The target is dTDP-4-dehydrorhamnose 3,5-epimerase.

Target sequence: MQVIATSIPDVLILAPKVFGDARGFFLESFNAQTFKASTGLDVQFVQDNHSRSGRGVLRGLHYQLHQPQGKLVRVVQGEVFDVAVDMRRQSPTFGQWAGAHLSADNQRQLWVPPGFAHGFVVLSDTADFLYKTTDYYAPQHEACLQWNDPTVGVDWPLATPPSLSAKDQQGLSWSDAPKFD

Starting binder: SRRQIRAVRRIRRALRREAQATIRRYLEKVDRGEEESPAGRRLAAEIAVLQRLLAAATRELPRLEREAAQ

The predicted pose of the binder on its target:
């Protein structure tokens, strides 16, 4: 498995080995020994989530200020642009964002550490978005950073405005969004 | 000054766009098994430089913001 840096050193692209031919493929989508050996991270994933969303749907930018989640993200059908924003005040990359195209075709994964706001936009007709988390969903600790905050300046690959939930439309500005200390 | 803050943010945005383009080119090398070629190694080195420059710009913003608030 290859580990590729993003513009934020703590946000990692993972490229698993894929075996196959024109009839199909096999990969180890997750192997805890390989993950630890390749990334140097000693984490336990405790929850897996799966969503399906249509073209132009944008979800995020979500984080839990308490019980913060690390996330290992992949797409099993379709394509998304996946984004992480560093919310940690003491970080050398505080306020930076990193993004990656994740698709069924490229089989790439993104590691989003605890302390990052996370979201994605669907670029295909539909996308099946799967991720593992290092801590449980805790809705009482949820926060949402505004997806298009001009200070953070995420460069979403959108030709038209995205579709968001009411909750995600009400994301906080960079200045108002709570940060990790 | 507020002018300095805007300039640093503009530079940081430009550096981030360059990093993303460089990473995309590097990923193309990885897809071909060429990440250890001279071109692949050069792209990896560029990514590391861009990461350091982005971190430096990020460290300057709190100082400039404190000065502007005085």
């Amino acid at each position: 498995m290859q580990v590729i840096a993003t513009s934020i050193p703590d946000v990692l692209i993972l490229a698993p080995k894929v075996f196959g031919d024109a009839r199909g493929f096999f990969l180890e989508s997750f192997n805890a020994q390989t993950f630890k050996a390749s990334t140097g991270l000693d984490v336990q994933f405790v929850q897996d989530n799966h969503s399906r969303s249509g073209r132009g749907v944008l979800r995020g930018l979500h984080y839990q200020l308490h019980q913060p989640q690390g996330k290992l993200v992949r797409v099993v059908q379709g394509e998304v642009f996946d984004v992480a924003v560093d919310m940690r005040r003491q970080s050398p990359t505080f306020g930076q964002w990193a993004g990656a195209h994740l698709s069924a075709d490229n089989q790439r994964q993104l590691w989003v550490p605890p302390g990052f706001a996370h979201g994605f936009v669907v670029l295909s007709d539909t996308a099946d978005f799967l991720y593992k988390t290092t801590d449980y969903y805790a809705p009482q600790h949820e926060a949402c950073l505004q997806w298009n905050d001009p200070t953070v300046g995420v460069d979403w690959p959108l030709a038209t405005p995205p579709s968001l939930s009411a909750k995600d439309q009400q994301g906080l500005s960079w200045s108002d969004a709570p940060k990790f200390d | 000054s507020r002018r300095q803050i805007r300039a640093v943010r503009r530079i940081r945005r430009a550096l981030r766009r360059e990093a993303q383009a460089t990473i995309r080119r590097y990923l193309e090398k990885v897809d071909r098994g060429e990440e250890e070629s001279p071109a692949g190694r050069r792209l990896a080195a560029e990514i590391a430089v861009l990461q350091r420059l982005l971190a430096a710009a990020t460290r300057e913003l709190p100082r400039l913001e404190r000065e502007a608030a005085q």

All structures and effects on binding described here are computed predictions, not measurements.

Design 1 mutates the starting binder, the first parent, at glutamine 20 to tyrosine and glutamine 51 to serine. Modeling suggests a large loss of affinity, with no reliable placement on the target. In the parent, Gln20 rests on target Trp97, while Gln51 hydrogen-bonds to the target Thr6 backbone and touches Ser7 and Pro9. Serine may fall short or tyrosine may crowd its site.

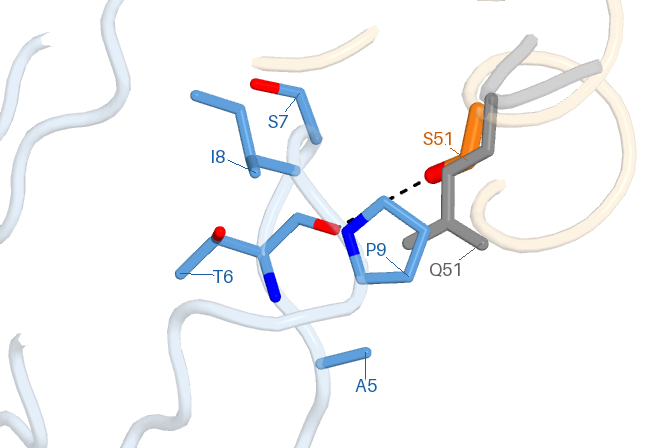
Glutamine 51 to serine near target Thr6, Ser7 and Pro9, with the old side chain gray, the new one orange and target residues blue. In every panel, a dashed line is a polar contact in that particular model; the description keeps to bonds found in a majority of the models.

With glutamine 20 to methionine and proline 62 to lysine, design 2 seems more tightly bound in the model. Met20 keeps target Trp97 and adds Phe81, aromatic partners that suit a flexible, nonpolar side chain. Unlike proline, Lys62 reaches the target, hydrogen-bonding to the Arg89 and Ser91 backbones and lying against Phe94. Binder Arg12 also gains a bond to the Phe94 backbone. Either mutation could be responsible, and both pass into the new parent.

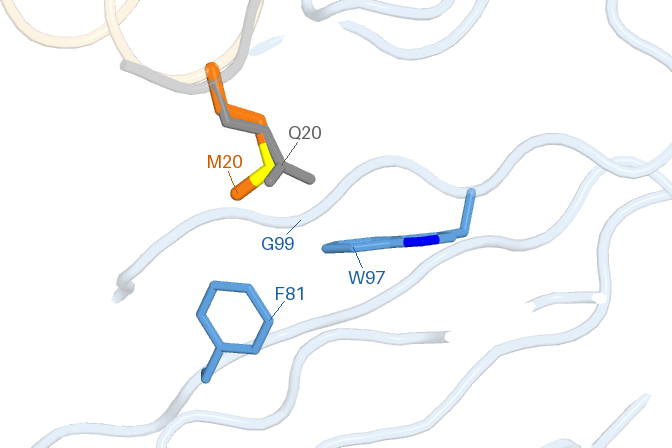
Glutamine 20 to methionine beside target Phe81, Trp97 and Gly99.

If the binder takes on leucine 54 to methionine (design 3), its predicted engagement is preserved. Met54 keeps leucine's packing and backbone hydrogen bond with target Gln96. Its added contact with Ser7 apparently contributes little, and the parent stays.

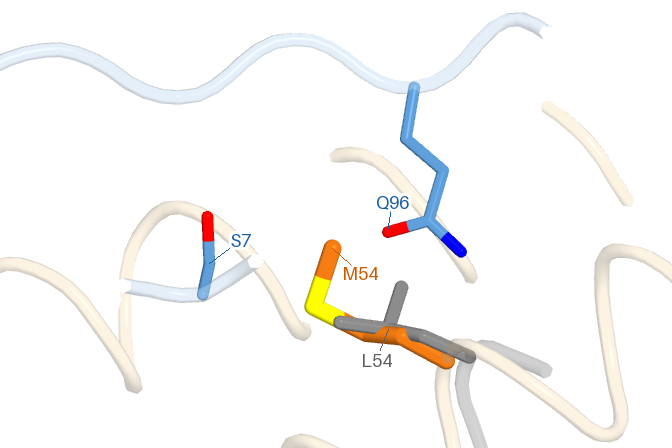
Leucine 54 to methionine beside target Ser7 and Gln96.

Per the model, design 4, combining leucine 27 to tryptophan, leucine 54 to asparagine and threonine 58 to valine, severely impairs recognition and leaves the binding mode unresolved. Tryptophan may be too bulky for Leu27's place against target Ile4 and Arg108. Asparagine is also more polar than Leu54, and valine lacks the hydroxyl with which Thr58 can bond to target Gln96.

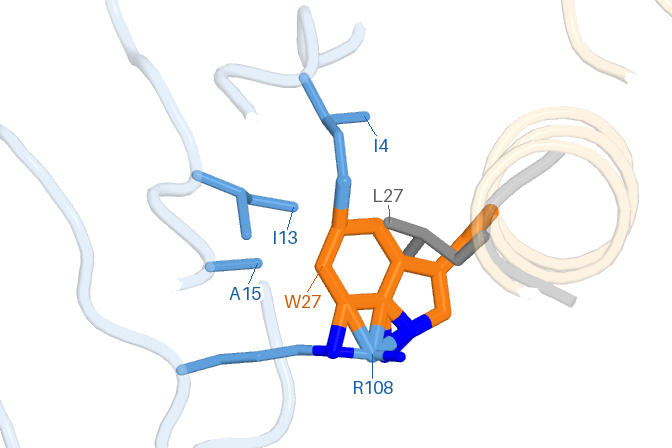
Leucine 27 to tryptophan near target Ile4, Ile13 and Arg108.

For tyrosine 26 to valine with leucine 27 to tyrosine (design 5), the prediction flags a large affinity loss. No dependable complex emerges. Both original residues cover target Ile4, so shrinking one and enlarging the other plausibly spoils a hydrophobic fit.

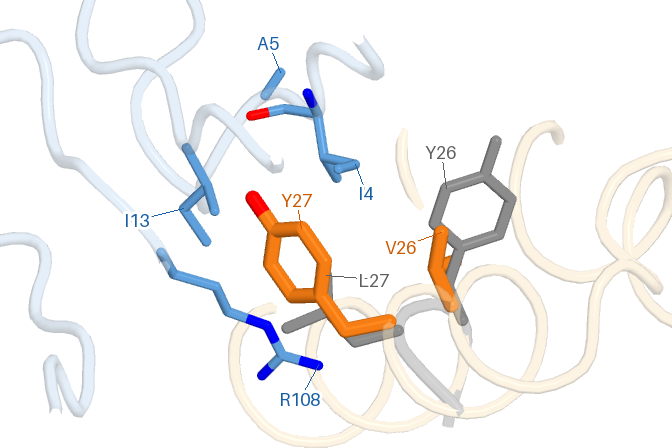
Tyrosine 26 to valine and leucine 27 to tyrosine, overlaid on the parent's pose near target Ile4 and Arg108.

Design 6 tests arginine 16 to tryptophan and is predicted to bind far more loosely than the parent. Trp16 retains target Trp97 and adds Phe81, but binder Met20 loses Trp97. Binder Arg12 leaves target Phe94 and Gln96 for the Thr151 and Val152 backbones, and binder Arg9 bonds to Thr151. The large ring seems to displace its neighbors from more useful contacts.

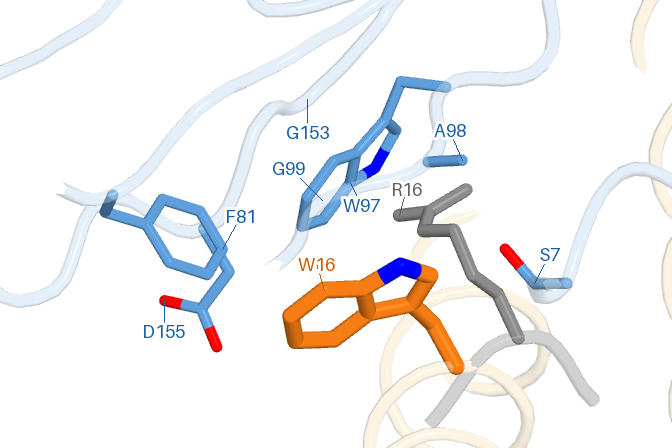
Arginine 16 to tryptophan near target Phe81, Trp97 and Asp155.

Modeling suggests that, upon mutation of leucine 27 to methionine and glutamate 35 to isoleucine, design 7 loses much of its affinity. The binder docks differently, with Met27 against target Phe94 and Lys179 instead of Ile4 and Arg108. Ile35 has no lasting contact to replace glutamate's hydrogen bond to target Gln2. The original contacts may help fix the binder's orientation.

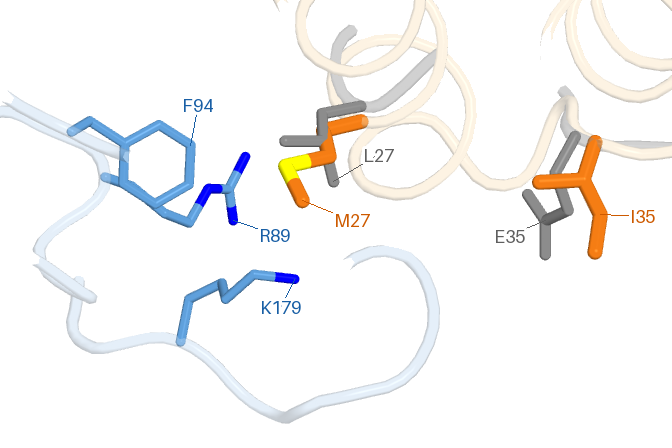
Leucine 27 to methionine and glutamate 35 to isoleucine, with the parent overlaid on the variant's pose and target Arg89, Phe94 and Lys179 drawn.

With arginine 10 to glutamate, design 8 seems much more tightly bound in the prediction and becomes the parent. Neither residue holds a contact with the target, so contacts do not explain the gain. Glutamate might stabilize the arginine-rich first helix by pairing with binder Arg6 or Arg13.

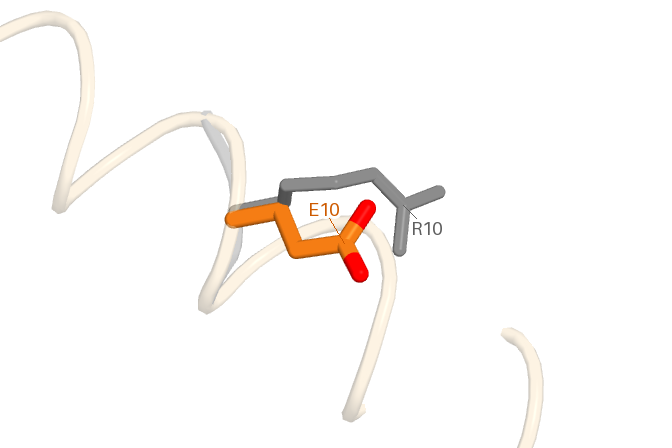
Arginine 10 to glutamate, with no target residue close enough to draw.

If the binder takes on leucine 27 to phenylalanine and lysine 62 to arginine (design 9), its engagement will likely be greatly impaired, as the model cannot place it reliably. A rigid ring may not fit where Leu27 meets target Ile4, Ile13 and Arg108. Arginine keeps the charge but may not reproduce lysine's bonds to the target Arg89 and Ser91 backbones.

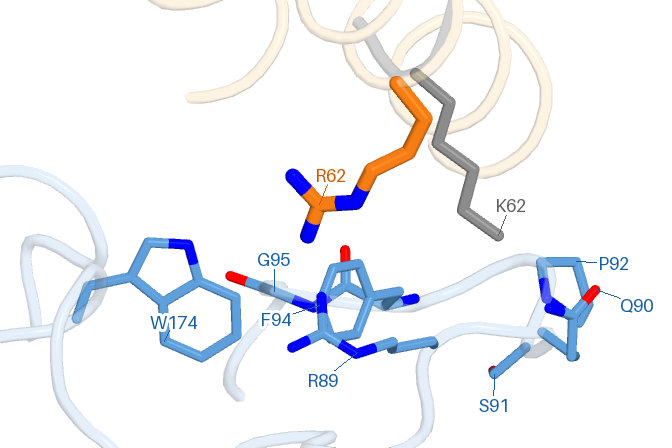
Lysine 62 to arginine, overlaid on the parent's pose near target Arg89, Ser91 and Phe94.

Per the model, methionine 20 to leucine, glutamine 51 to methionine and threonine 58 to serine (design 10) sharply weaken recognition, leaving the docking uncertain. Leucine branches where Met20 lies along target Phe81, Trp97 and Gly99. Methionine lacks the amide that Gln51 offers target Thr6, and serine has less surface for target Pro92, Thr93 and Phe94. Any of these could matter.

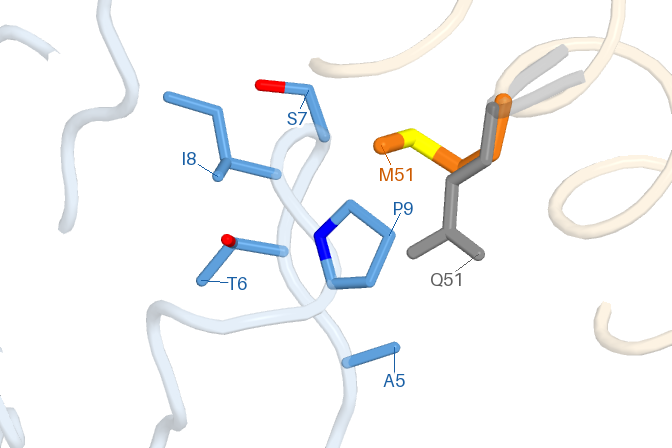
Glutamine 51 to methionine, overlaid on the parent's pose near target Thr6, Ser7 and Pro9.

For arginine 9 to lysine (design 11), the prediction points to an affinity loss. Arg9 rests against target Thr151, which lysine only grazes. Since the charge is unchanged, arginine's reach and broad guanidinium group probably make the difference.

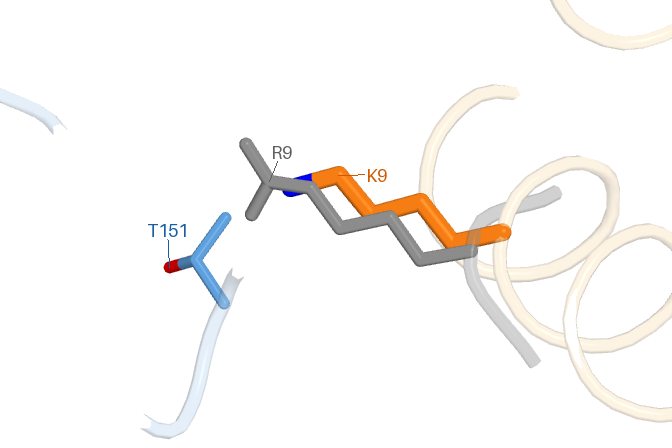
Arginine 9 to lysine beside target Thr151.

Design 12 pairs arginine 24 to tyrosine with leucine 27 to phenylalanine and is modeled as a far looser binder, without a trustworthy orientation. Arg24 has no persistent target contact to lose. Suspicion therefore falls on Phe27, shared with design 9, although it is never tested alone.

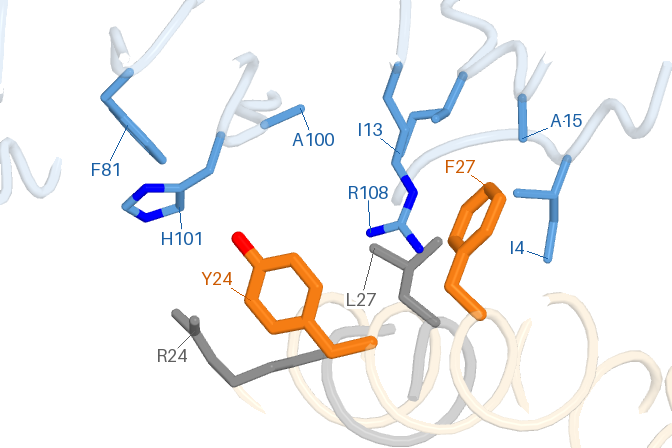
Arginine 24 to tyrosine and leucine 27 to phenylalanine near target Ile4, Ile13, Phe81 and Arg108.

Modeling suggests that, with arginine 16 to histidine and threonine 58 to isoleucine, design 13 loses affinity. His16 stays on target Trp97, exchanging a bond to the Gly153 backbone for bonds to Ser7 and the Trp97 backbone. Ile58 touches target Gln96 but gives up threonine's hydrogen bond and its packing on Pro92, Thr93 and Phe94. Binder Leu54 loses its Gln96 bond, and binder Gln51 leaves target Ser7 and Pro9. New bonds elsewhere apparently cannot offset this loosening of the second helix.

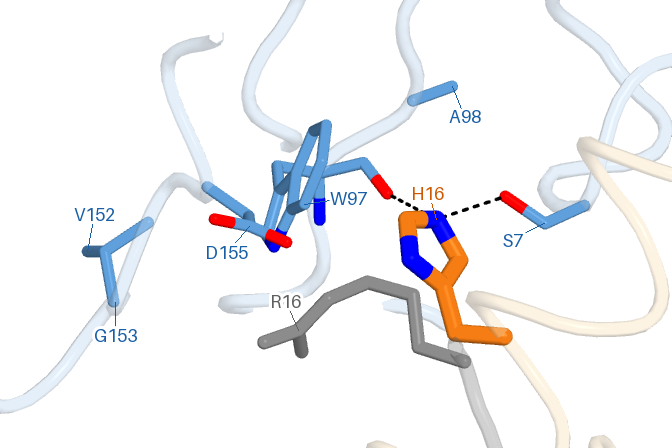
Arginine 16 to histidine near target Ser7, Trp97 and Gly153.

With alanine 48 to arginine, leucine 54 to methionine and alanine 68 to leucine, design 14 seems more tightly bound in the model and becomes the parent. Met54 again adds target Ser7, and binder Arg16 gains a salt bridge to target Asp155. Positions 48 and 68 stay clear of the target. Met54 alone is neutral in design 3, so the other mutations may act indirectly, but none can be credited individually.

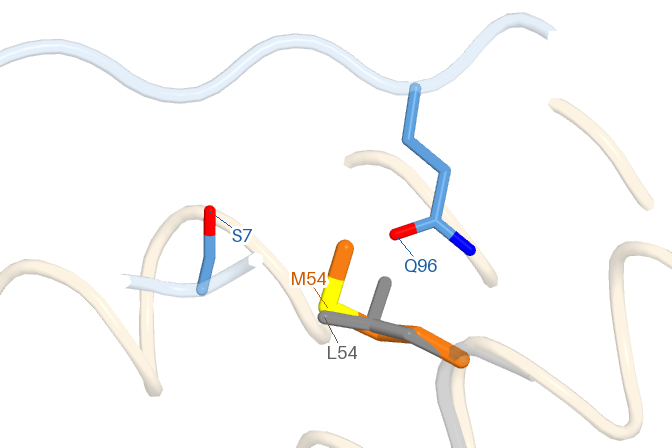
Leucine 54 to methionine beside target Ser7 and Gln96.

If the binder takes on arginine 6 to alanine, tyrosine 26 to threonine and alanine 55 to arginine (design 15), its predicted engagement is severely impaired, with no settled complex. Arg6 has no regular target partner, and Ala55 only brushes target Pro92 and Gln96. Removing the Tyr26 ring from target Ile4 is a plausible cause, as in design 5.

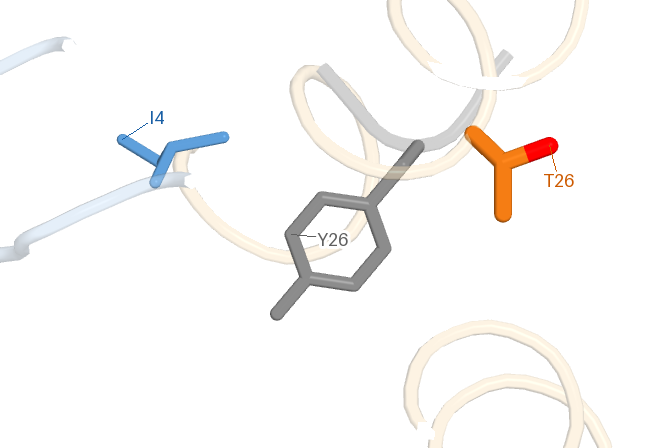
Tyrosine 26 to threonine, overlaid on the parent's pose beside target Ile4.

Per the model, alanine 14 to threonine, glutamate 18 to glutamine and alanine 55 to arginine (design 16) probably leave recognition intact. Positions 14 and 18 remain off the interface, while Arg55 settles against target Pro92 and Thr93 without evident benefit. This tolerance argues against Arg55 alone causing the loss in design 15. The parent is retained.

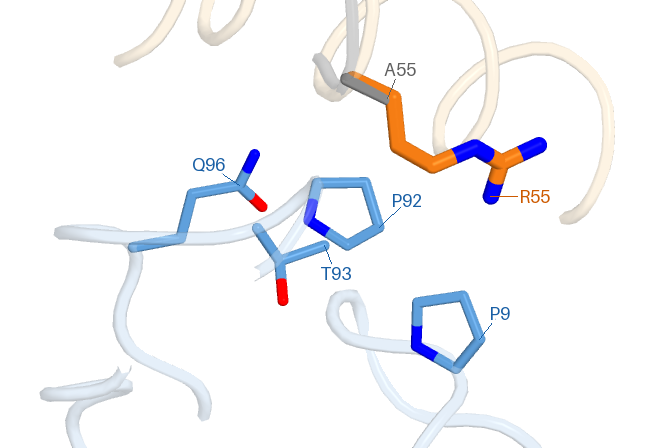
Alanine 55 to arginine near target Pro92, Thr93 and Gln96.

For arginine 24 to alanine with alanine 55 to arginine (design 17), the prediction indicates little change in affinity, and the parent stands. Arg55 again meets target Pro92 and Thr93. Neither residue at position 24 engages the target, suggesting that this arginine is dispensable.

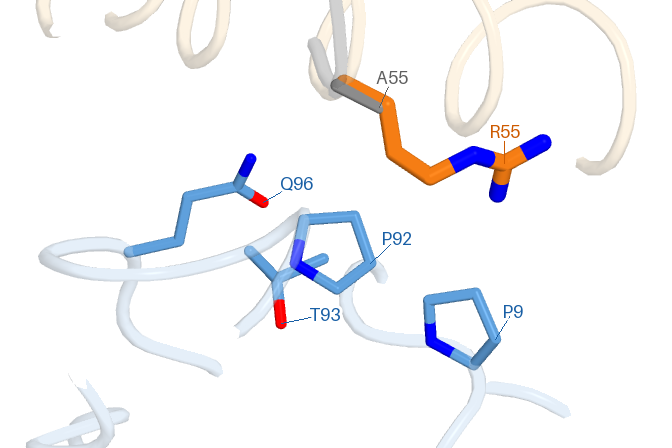
Alanine 55 to arginine beside target Pro9, Pro92 and Thr93.

Design 18 combines arginine 16 to asparagine, glutamate 35 to valine and threonine 58 to asparagine, and is predicted to bind about as tightly as the parent. Asn16 trades the target Asp155 salt bridge for hydrogen bonds to Ser7 and the Trp97 backbone. Val35 gives up the bond to target Gln2, which binder Val30 now touches. Asn58 loses packing on the target loop but bonds to Gln96 and the Pro92 backbone, while binder Met54 loses its Gln96 bond. These exchanges seem to balance, and none is carried forward.

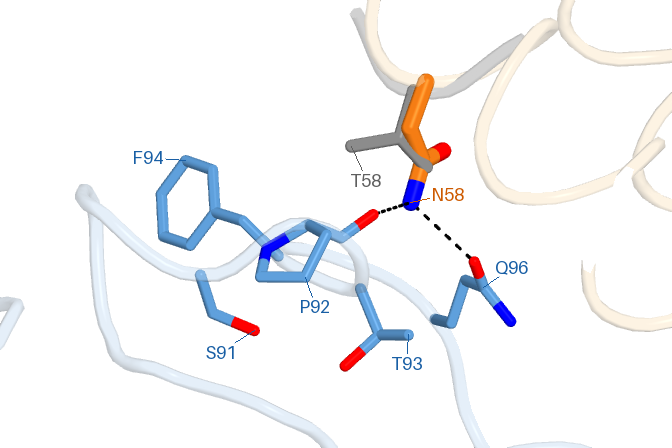
Threonine 58 to asparagine near target Pro92, Phe94 and Gln96.

Design 14 is the best overall, with a confidently modeled interface and much stronger predicted binding than the start. It carries Glu10, Met20, Arg48, Met54, Lys62 and Leu68.

Final binder: SRRQIRAVREIRRALRREAMATIRRYLEKVDRGEEESPAGRRLAAEIRVLQRLMAAATRELKRLERELAQ

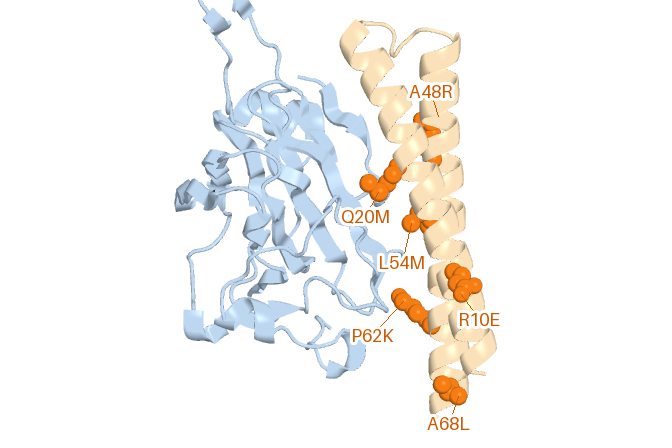
The final complex, with the target pale blue, the binder pale orange and side chains that differ from the start as orange spheres.

On the binder's first helix, the predictions favor aromatic Tyr26 and aliphatic Leu27 over target Ile4, flexible Met20 against target Phe81 and Trp97, and arginine at position 9 for target Thr151. Binder Arg12, Arg16 and Asp31 add polar links to the target's Phe94 backbone, Asp155 and Arg108, respectively. On the second helix, they favor Gln51 for the target Thr6 backbone, leucine or methionine at 54, a small hydrogen-bonding residue at 58 for target Gln96, and Lys62 for the target Arg89 and Ser91 backbones. Away from the interface, glutamate is strongly preferred to arginine at binder position 10.

The predictions disfavor tryptophan at binder position 16 and lysine at 9. Replacing Leu27, shrinking Tyr26 or making position 58 nonpolar also looks best avoided, although that evidence comes entirely from combined mutations.